User: My target is the protein component of ribonuclease P from Bacillota: MDYRLDKTRRIINNNEYRLVYKHGKYEVGRLCVLYRMPVAKQKTRIGFVTGKKVGCAVERNRARRLMKEVYRLNQHQIREGYHIVIVGRGPLKDATYERAEKEILYLLRKSKLLV
My starting nanobody is: QVQLVESGGALVQPGGSLRLSCAASGFTVSDREMRWYRQAPGKEREWVAAIQVFIDITTYEDSVKGRFTISRDDARNTVYLQMNSLKPEDTAVYYCAAAKRSSGSSSYNDESNDHWGQGTQVTVSS

Predicted structure:
């Protein structure tokens, strides 16, 4: 099973992020917010964002890496045909992998993104 | 108890500017997608602008883009609408709204919001 999350699976430019925010639906959790937008006949791509309330640059980078790692290890369960953005909230800076995984999987399921 | 209170509506001349305020209580404005709507006489209420949950990404209805700016001040728990280059067709009652907490939609219909202010009148006239 290939767990890599390479660049073909990442949202790269700001316009793609803005389209997801403008046209997508979202689900709010304690640690993060998950946005998704259908993109017919395309592979699923994901972006990870942290707001200033998460903390300093080091804390924001850790929070982004945590979300990325959770997604990377679970990406084989993810339905194709979406652009997804996960936005980290303040409490994420102090979350364990296990707590972040539990919530992100919950949000993915609630968003109907799990196969 | 959640409340949204708009203020700042006035009579202004075409080309003028106004800043509307929406003071919130009972929740933190950064925890919700916050939106402005307007209703002109005899028209349906329409979406004007939104500021996203937890981030400062803003979206606008096409007719106001470049003239209006939505923002928020977390310290004052307040959302603003800065309106520049006002036109007679901007005349309306302006409403502040909070999108539903647990999930949201980009449809912007009235039912996607769970809290509304009472509105503030903006009149653009010579």
């Amino acid at each position: 099973m290939d767990y890599r999350l390479d660049k073909t699976r990442r949202i790269i430019n700001n316009n793609e992020y803005r389209l997801v925010y403008k046209h997508g639906k979202y689900e709010v959790g304690r640690l993060c917010v998950l946005y998704r937008m259908p993109v017919a006949k395309q592979k699923t791509r994901i972006g990870f964002v942290t707001g200033k309330k998460v903390g300093c640059a080091v804390e924001r980078n850790r929070a982004r890496r945590l979300m990325k790692e959770v997604y990377r290890l679970n990406q084989h369960q993810i339905r194709e045909g979406y652009h997804i953005v996960i936005v980290g909230r303040g409490p994420l800076k102090d979350a364990t992998y296990e707590r972040a995984e539990k919530e992100i999987l919950y949000l993915l399921r609630k968003s109907k993104l799990l196969v | 108890q959640v409340q949204l209170v708009e203020s700042g509506g006035a009579l202004v001349q075409p080309g003028g500017s106004l800043r509307l305020s929406c003071a919130a209580s009972g929740f933190t404005v950064s925890d919700r997608e916050m939106r402005w709507y307007r209703q002109a006489p005899g028209k349906e209420r329409e979406w004007v602008a939104a500021i996203q949950v937890f981030i400062d990404i803003t979206t606008y209805e096409d007719s106001v883009k470049g003239r209006f700016t939505i923002s928020r001040d977390d310290a004052r728990n307040t959302v603003y609408l800065q309106m520049n280059s006002l036109k007679p067709e901007d005349t309306a009652v302006y409403y502040c709204a909070a999108a539903k907490r647990s999930s949201g939609s980009s449809s912007y219909n009235d039912e996607s919001n769970d809290h509304w202010g009472q509105g503030t009148q903006v009149t653009v006239s010579s």
Where do they meet?

Model: All structures and binding effects here are model predictions, not experimental findings. Numbering is sequential along each chain.

The site spans the target's helical Y21–H23, strand residues K25–V28, V33 and Y35, and the basic K53 and R89. The binder's CDR1 supplies polar contacts, CDR2 covers hydrophobic side chains, and CDR3 pairs with the strand's backbone.

User: What does G104L do in CDR3?

Model: This design ranks lower, so the start remains the running best. G104 makes a backbone hydrogen bond with target Y26. With leucine, the model cannot place the binder confidently, leaving the cause unclear.

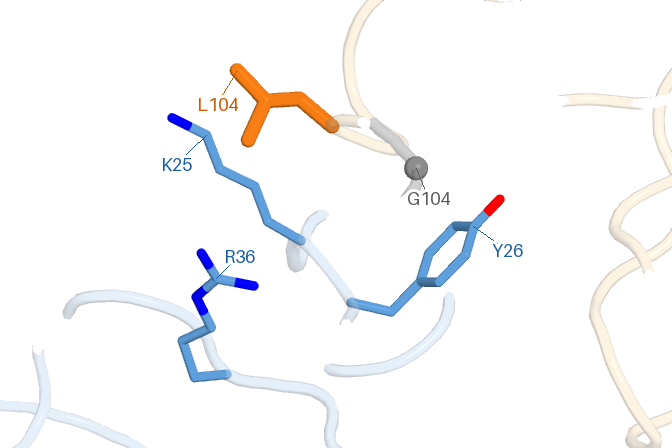
G104L, with the old residue gray, the new orange, and target K25, Y26 and R36 blue. These views use one predicted model apiece and draw its polar contacts as dashes; the description keeps to bonds found in a majority of the models.

User: And I57L with Y108M?

Model: The pair is predicted to be harmful. Binder I57 rests against target Y21, while Y108 grazes target K22. No reliable pose emerges, and neither mutation can be blamed alone.

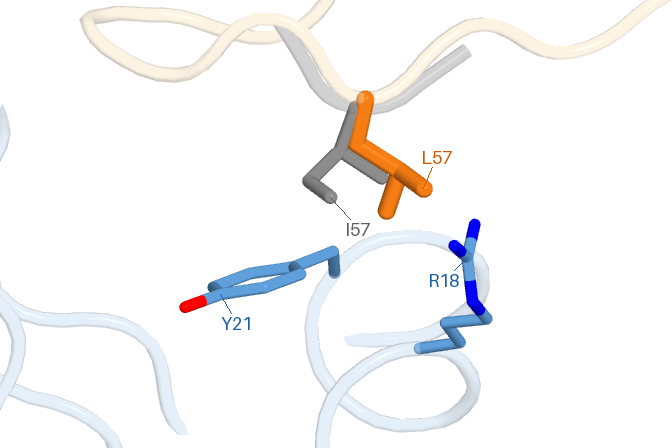
I57L beside target R18 and Y21.

User: How about Q52Y in CDR2?

Model: It is predicted to diminish binding. The glutamine lies against target Y21 and hydrogen-bonds to Y35. A rigid ring may fit poorly there, though the new pose is uncertain.

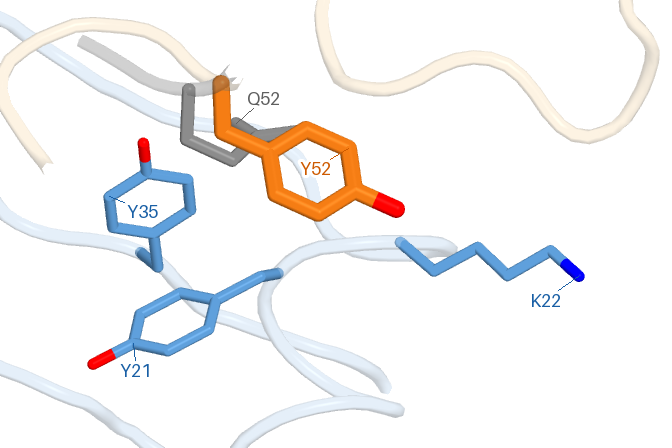
Q52Y with target Y21, K22 and Y35.

User: What about S30D in CDR1?

Model: It is predicted to stabilize the complex and becomes the running best. Serine's hydrogen bond to target K53 turns into a salt bridge, so complementary charge probably helps. Binder Y60 and D62 also gain a backbone hydrogen bond and a salt bridge, respectively, with target K22.

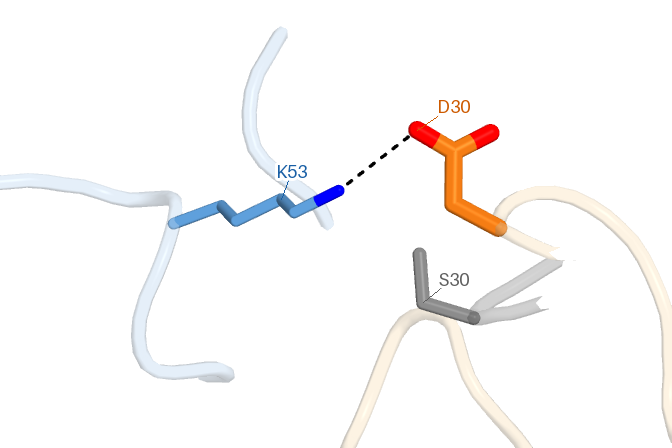
S30D beside target K53.

User: Keeping D30, what does E33W do in CDR1?

Model: The design ranks lower. Tryptophan lies against target Y26 and Y35 but gives up glutamate's hydrogen bond to Y26, and binder T59 and Y60 lose target K22. The added surface apparently fails to compensate.

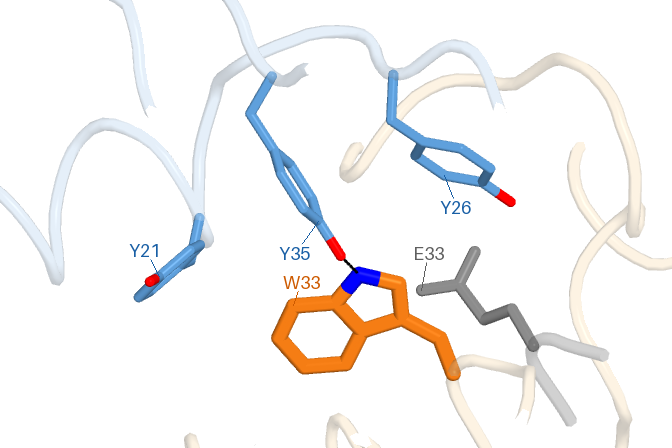
E33W with target Y21, Y26 and Y35.

User: And R101H with S106G in CDR3?

Model: By the model, this design is less likely to bind. Beforehand, R101 brushes target V28, while S106 contacts target H23 and pairs with the G24 backbone. Glycine might loosen the loop, but there is no dependable pose to judge from.

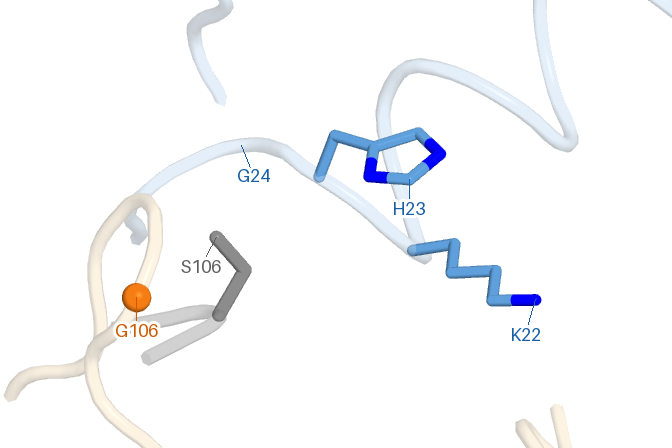
S106G laid onto the earlier design's pose, with target K22, H23 and G24.

User: What happens with D56Y in CDR2?

Model: It is predicted to be very harmful. The aspartate sits against target K52 in a salt bridge. Neutral tyrosine cannot replace that charge pairing, which may be why the model finds no convincing placement.

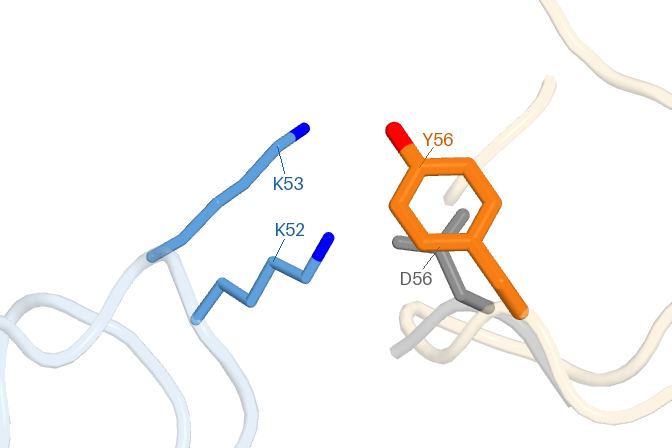
D56Y near target K52 and K53.

User: What if S102G accompanies S106G?

Model: Together they are predicted to destabilize the complex. Position 102 trades backbone pairing with target V28 for a bond to Y26. Position 106 loses its bond to target G24 and only skims K22 and H23. Binder Y60 and D62 also release target K22. Two glycines may leave CDR3 too flexible.

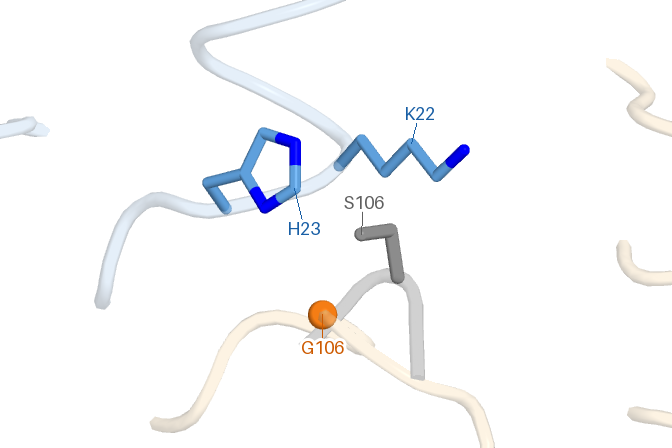
S106G with target K22 and H23, the old binder laid onto the new pose.

User: How does T59Q with G104Q fare?

Model: It ranks higher, and both mutations join D30 in the running best. Q59 keeps threonine's contact with target K22 but not Y21. Q104 gives up backbone pairing with target Y26, instead bonding to the H23 backbone and lying along K25. Its amide can make a hydrogen bond that leucine's side chain cannot.

The pose shifts too. Binder D31 gains a salt bridge with target R89, and binder V53 meets target Y26 and V28, while binder F54, Y60 and D62 lose contacts. Neither mutation can take sole credit.

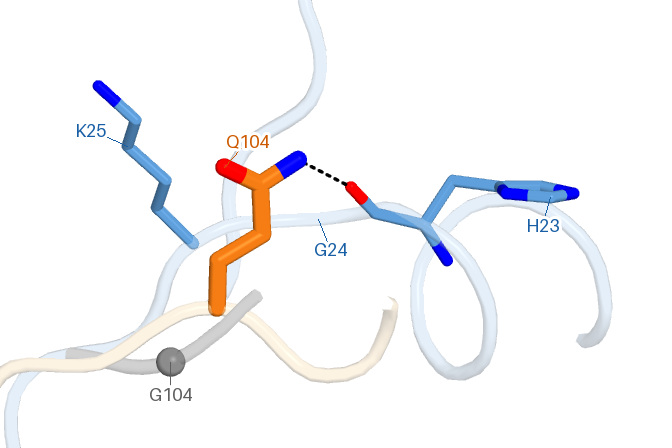
G104Q with target H23, G24 and K25, the old binder laid onto the new pose.

User: What does F54Y do in CDR2?

Model: It is predicted to be harmless, ranking about level, and is not kept. Both rings lie against target K53 and R89. Tyrosine adds a hydrogen bond to the target's G90 backbone, perhaps offset by the backbone bonds lost from position 54 to target K53 and from binder S106 to target K22.

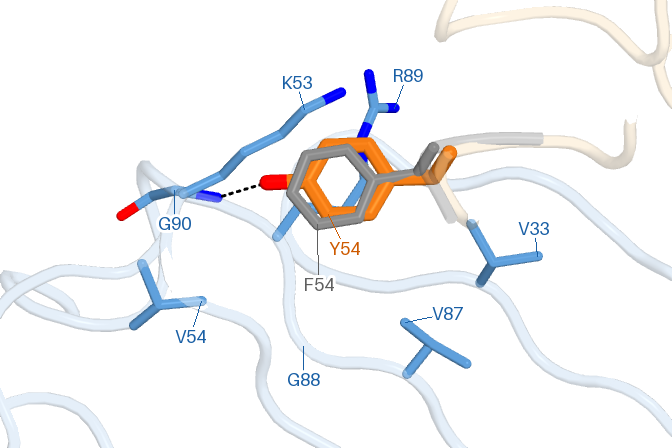
F54Y among target V33, K53, R89 and G90.

User: And E33F with S102K?

Model: This design ranks far lower. Phenylalanine touches target Y26 without hydrogen-bonding to it, and binder V53 loses that ring. Lysine replaces serine's hydrogen bond to target E27 with simple contact, forming no salt bridge despite the opposite charges. Either lost bond could matter.

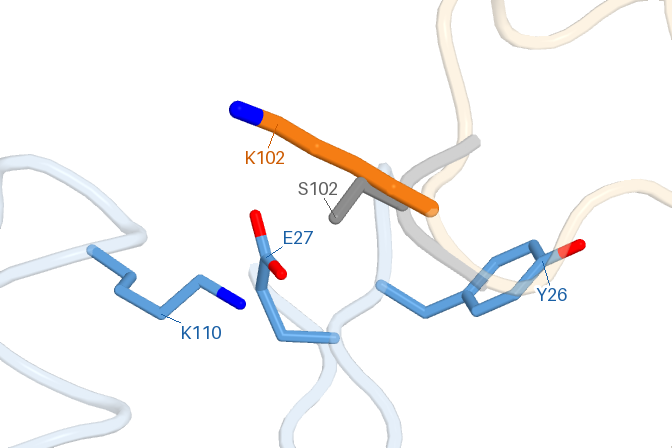
S102K with target Y26, E27 and K110.

User: What about V53A in CDR2?

Model: Binding is predicted to diminish sharply. The valine nestles against target Y26, V28 and V33. Alanine is probably too small for this hydrophobic patch, although its pose is unresolved.

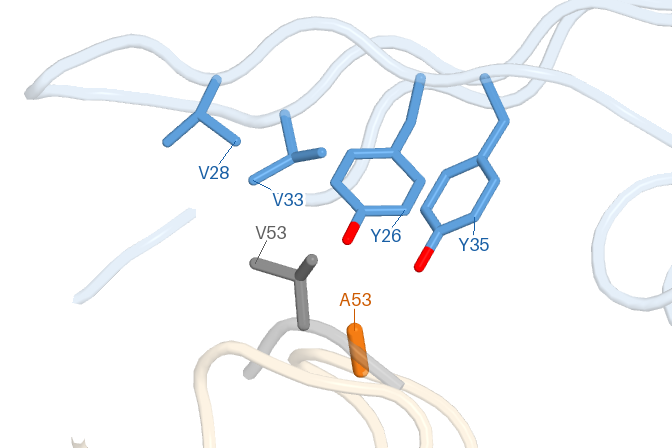
V53A with target Y26, V28, V33 and Y35.

User: How does E33D compare?

Model: It ranks lower. Aspartate keeps the charge and still touches target Y26, but the hydrogen bond disappears, as does binder D30's salt bridge with target K53. Negative charge alone seems insufficient here.

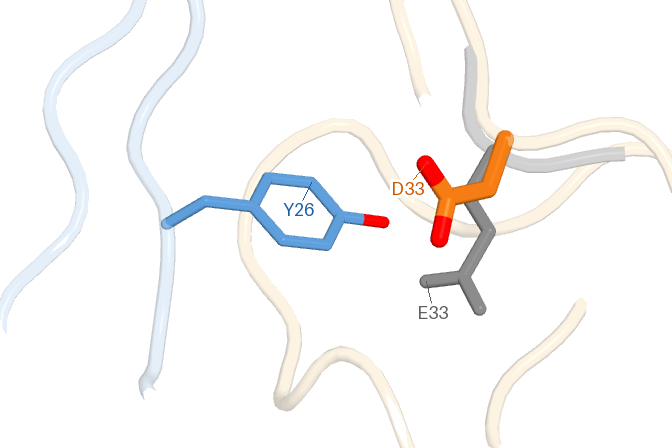
E33D beside target Y26.

User: And E33N with A99L?

Model: The ranking is essentially unchanged, so the running best stands. Asparagine keeps the hydrogen bond to target Y26 without glutamate's packing, and CDR3 position 99 only grazes Y26 either way. Binder F54 takes over target V28 and V33 from binder V53, and binder D56 gains contact with target K52.

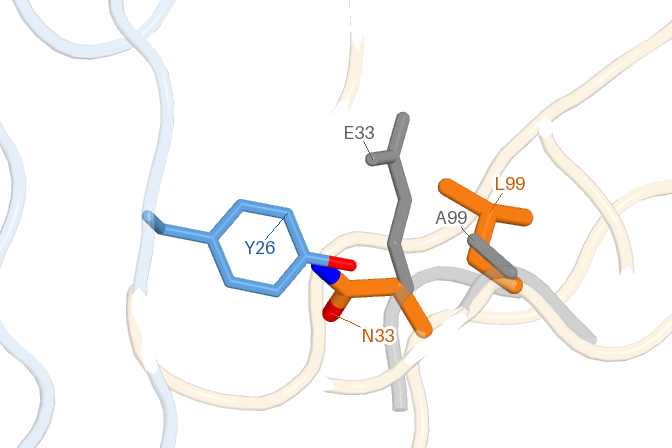
E33N and A99L around target Y26.

User: What about D31E with R101G?

Model: The model makes this design much less likely to bind. D31 forms a salt bridge with target R89. R101, though close to that like charge, lies on target V28 and pairs with its backbone. A longer acid or a floppier loop could disrupt these contacts, but no trustworthy pose shows which.

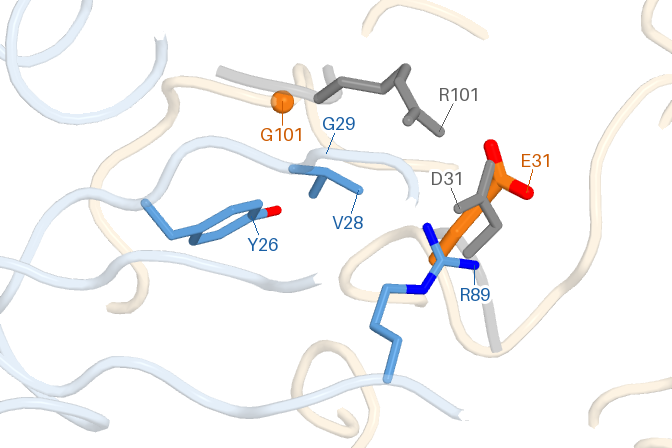
R101G and D31E with target Y26, V28, G29 and R89.

User: How about E33L with Q52V?

Model: They are predicted to destabilize the complex greatly. Hydrogen bonds to target Y26 and Y35, respectively, give way to nonpolar contact. Binder V53 loses target V28, and binder F54 leaves target K53 for V33. Stripping both tyrosines of polar partners may be the cost.

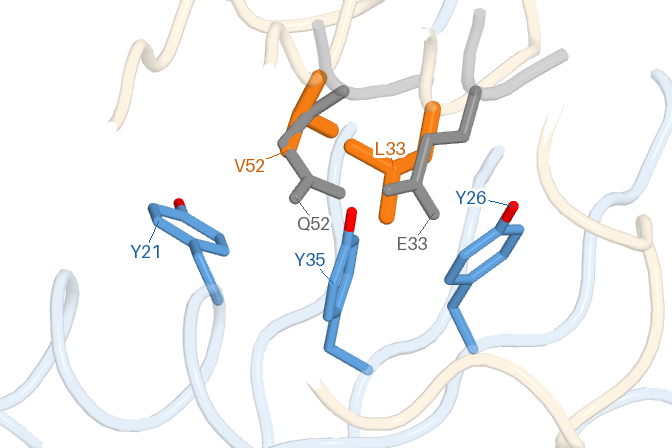
Q52V and E33L with target Y21, Y26 and Y35.

User: What does E33N do alone?

Model: It is predicted to boost binding and becomes the running best. Asparagine again keeps the hydrogen bond to target Y26 while shedding glutamate's packing and charge. Binder F54 gains target V28 and V33, and binder D30's backbone bonds to target R89. Meanwhile, binder Q52 loses its bond to target Y35, and binder V53 leaves target Y26 and V28.

A neutral partner may suit Y26 because it is cheaper to bury. The comparison also suggests that A99L cancels this gain, for reasons its contacts don't reveal.

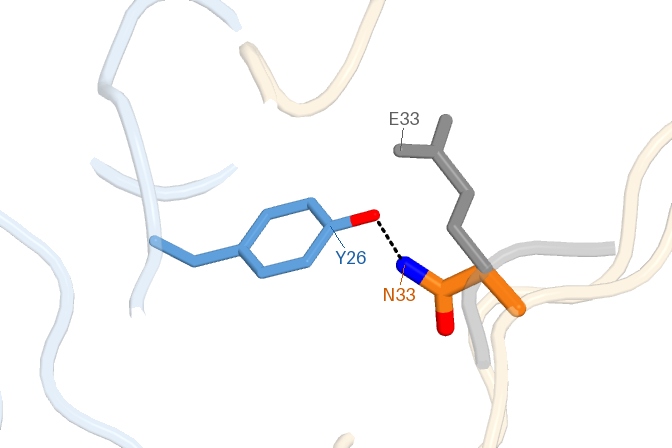
E33N beside target Y26.

User: Which design is best overall?

Model: The one carrying S30D, E33N, T59Q and G104Q ranks far higher than the start and has a confidently predicted interface: QVQLVESGGALVQPGGSLRLSCAASGFTVDDRNMRWYRQAPGKEREWVAAIQVFIDITQYEDSVKGRFTISRDDARNTVYLQMNSLKPEDTAVYYCAAAKRSSQSSSYNDESNDHWGQGTQVTVSS

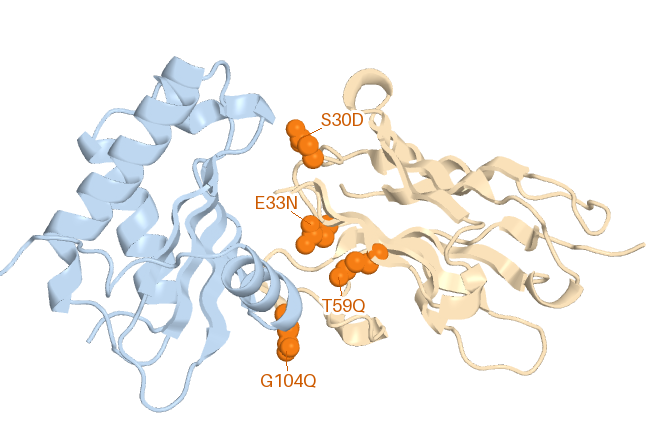
The final complex, with the target pale blue, the binder pale orange and the mutated side chains as orange spheres.

User: What does this target want from a binder?

Model: The predictions favor acids facing its basic residues: binder D30 and D74 at target K53, and binder D31 at target R89. At binder position 33 they favor a neutral hydrogen-bonding partner for target Y26. Hydrophobic CDR2 residues carry the packing, with F54 on target V28, V33 and R89, and I55 on target Y21 and Y35. CDR3 residues 100–106 hydrogen-bond along target Y21–V28, largely to its backbone, and Q104 is favored together with Q59.

The predictions disfavor aromatics or aspartate at binder position 33, tyrosine at 52 or 56, alanine at 53 and leucine at 104. Designs that add glycine to CDR3 also rank lower, though each carries two mutations.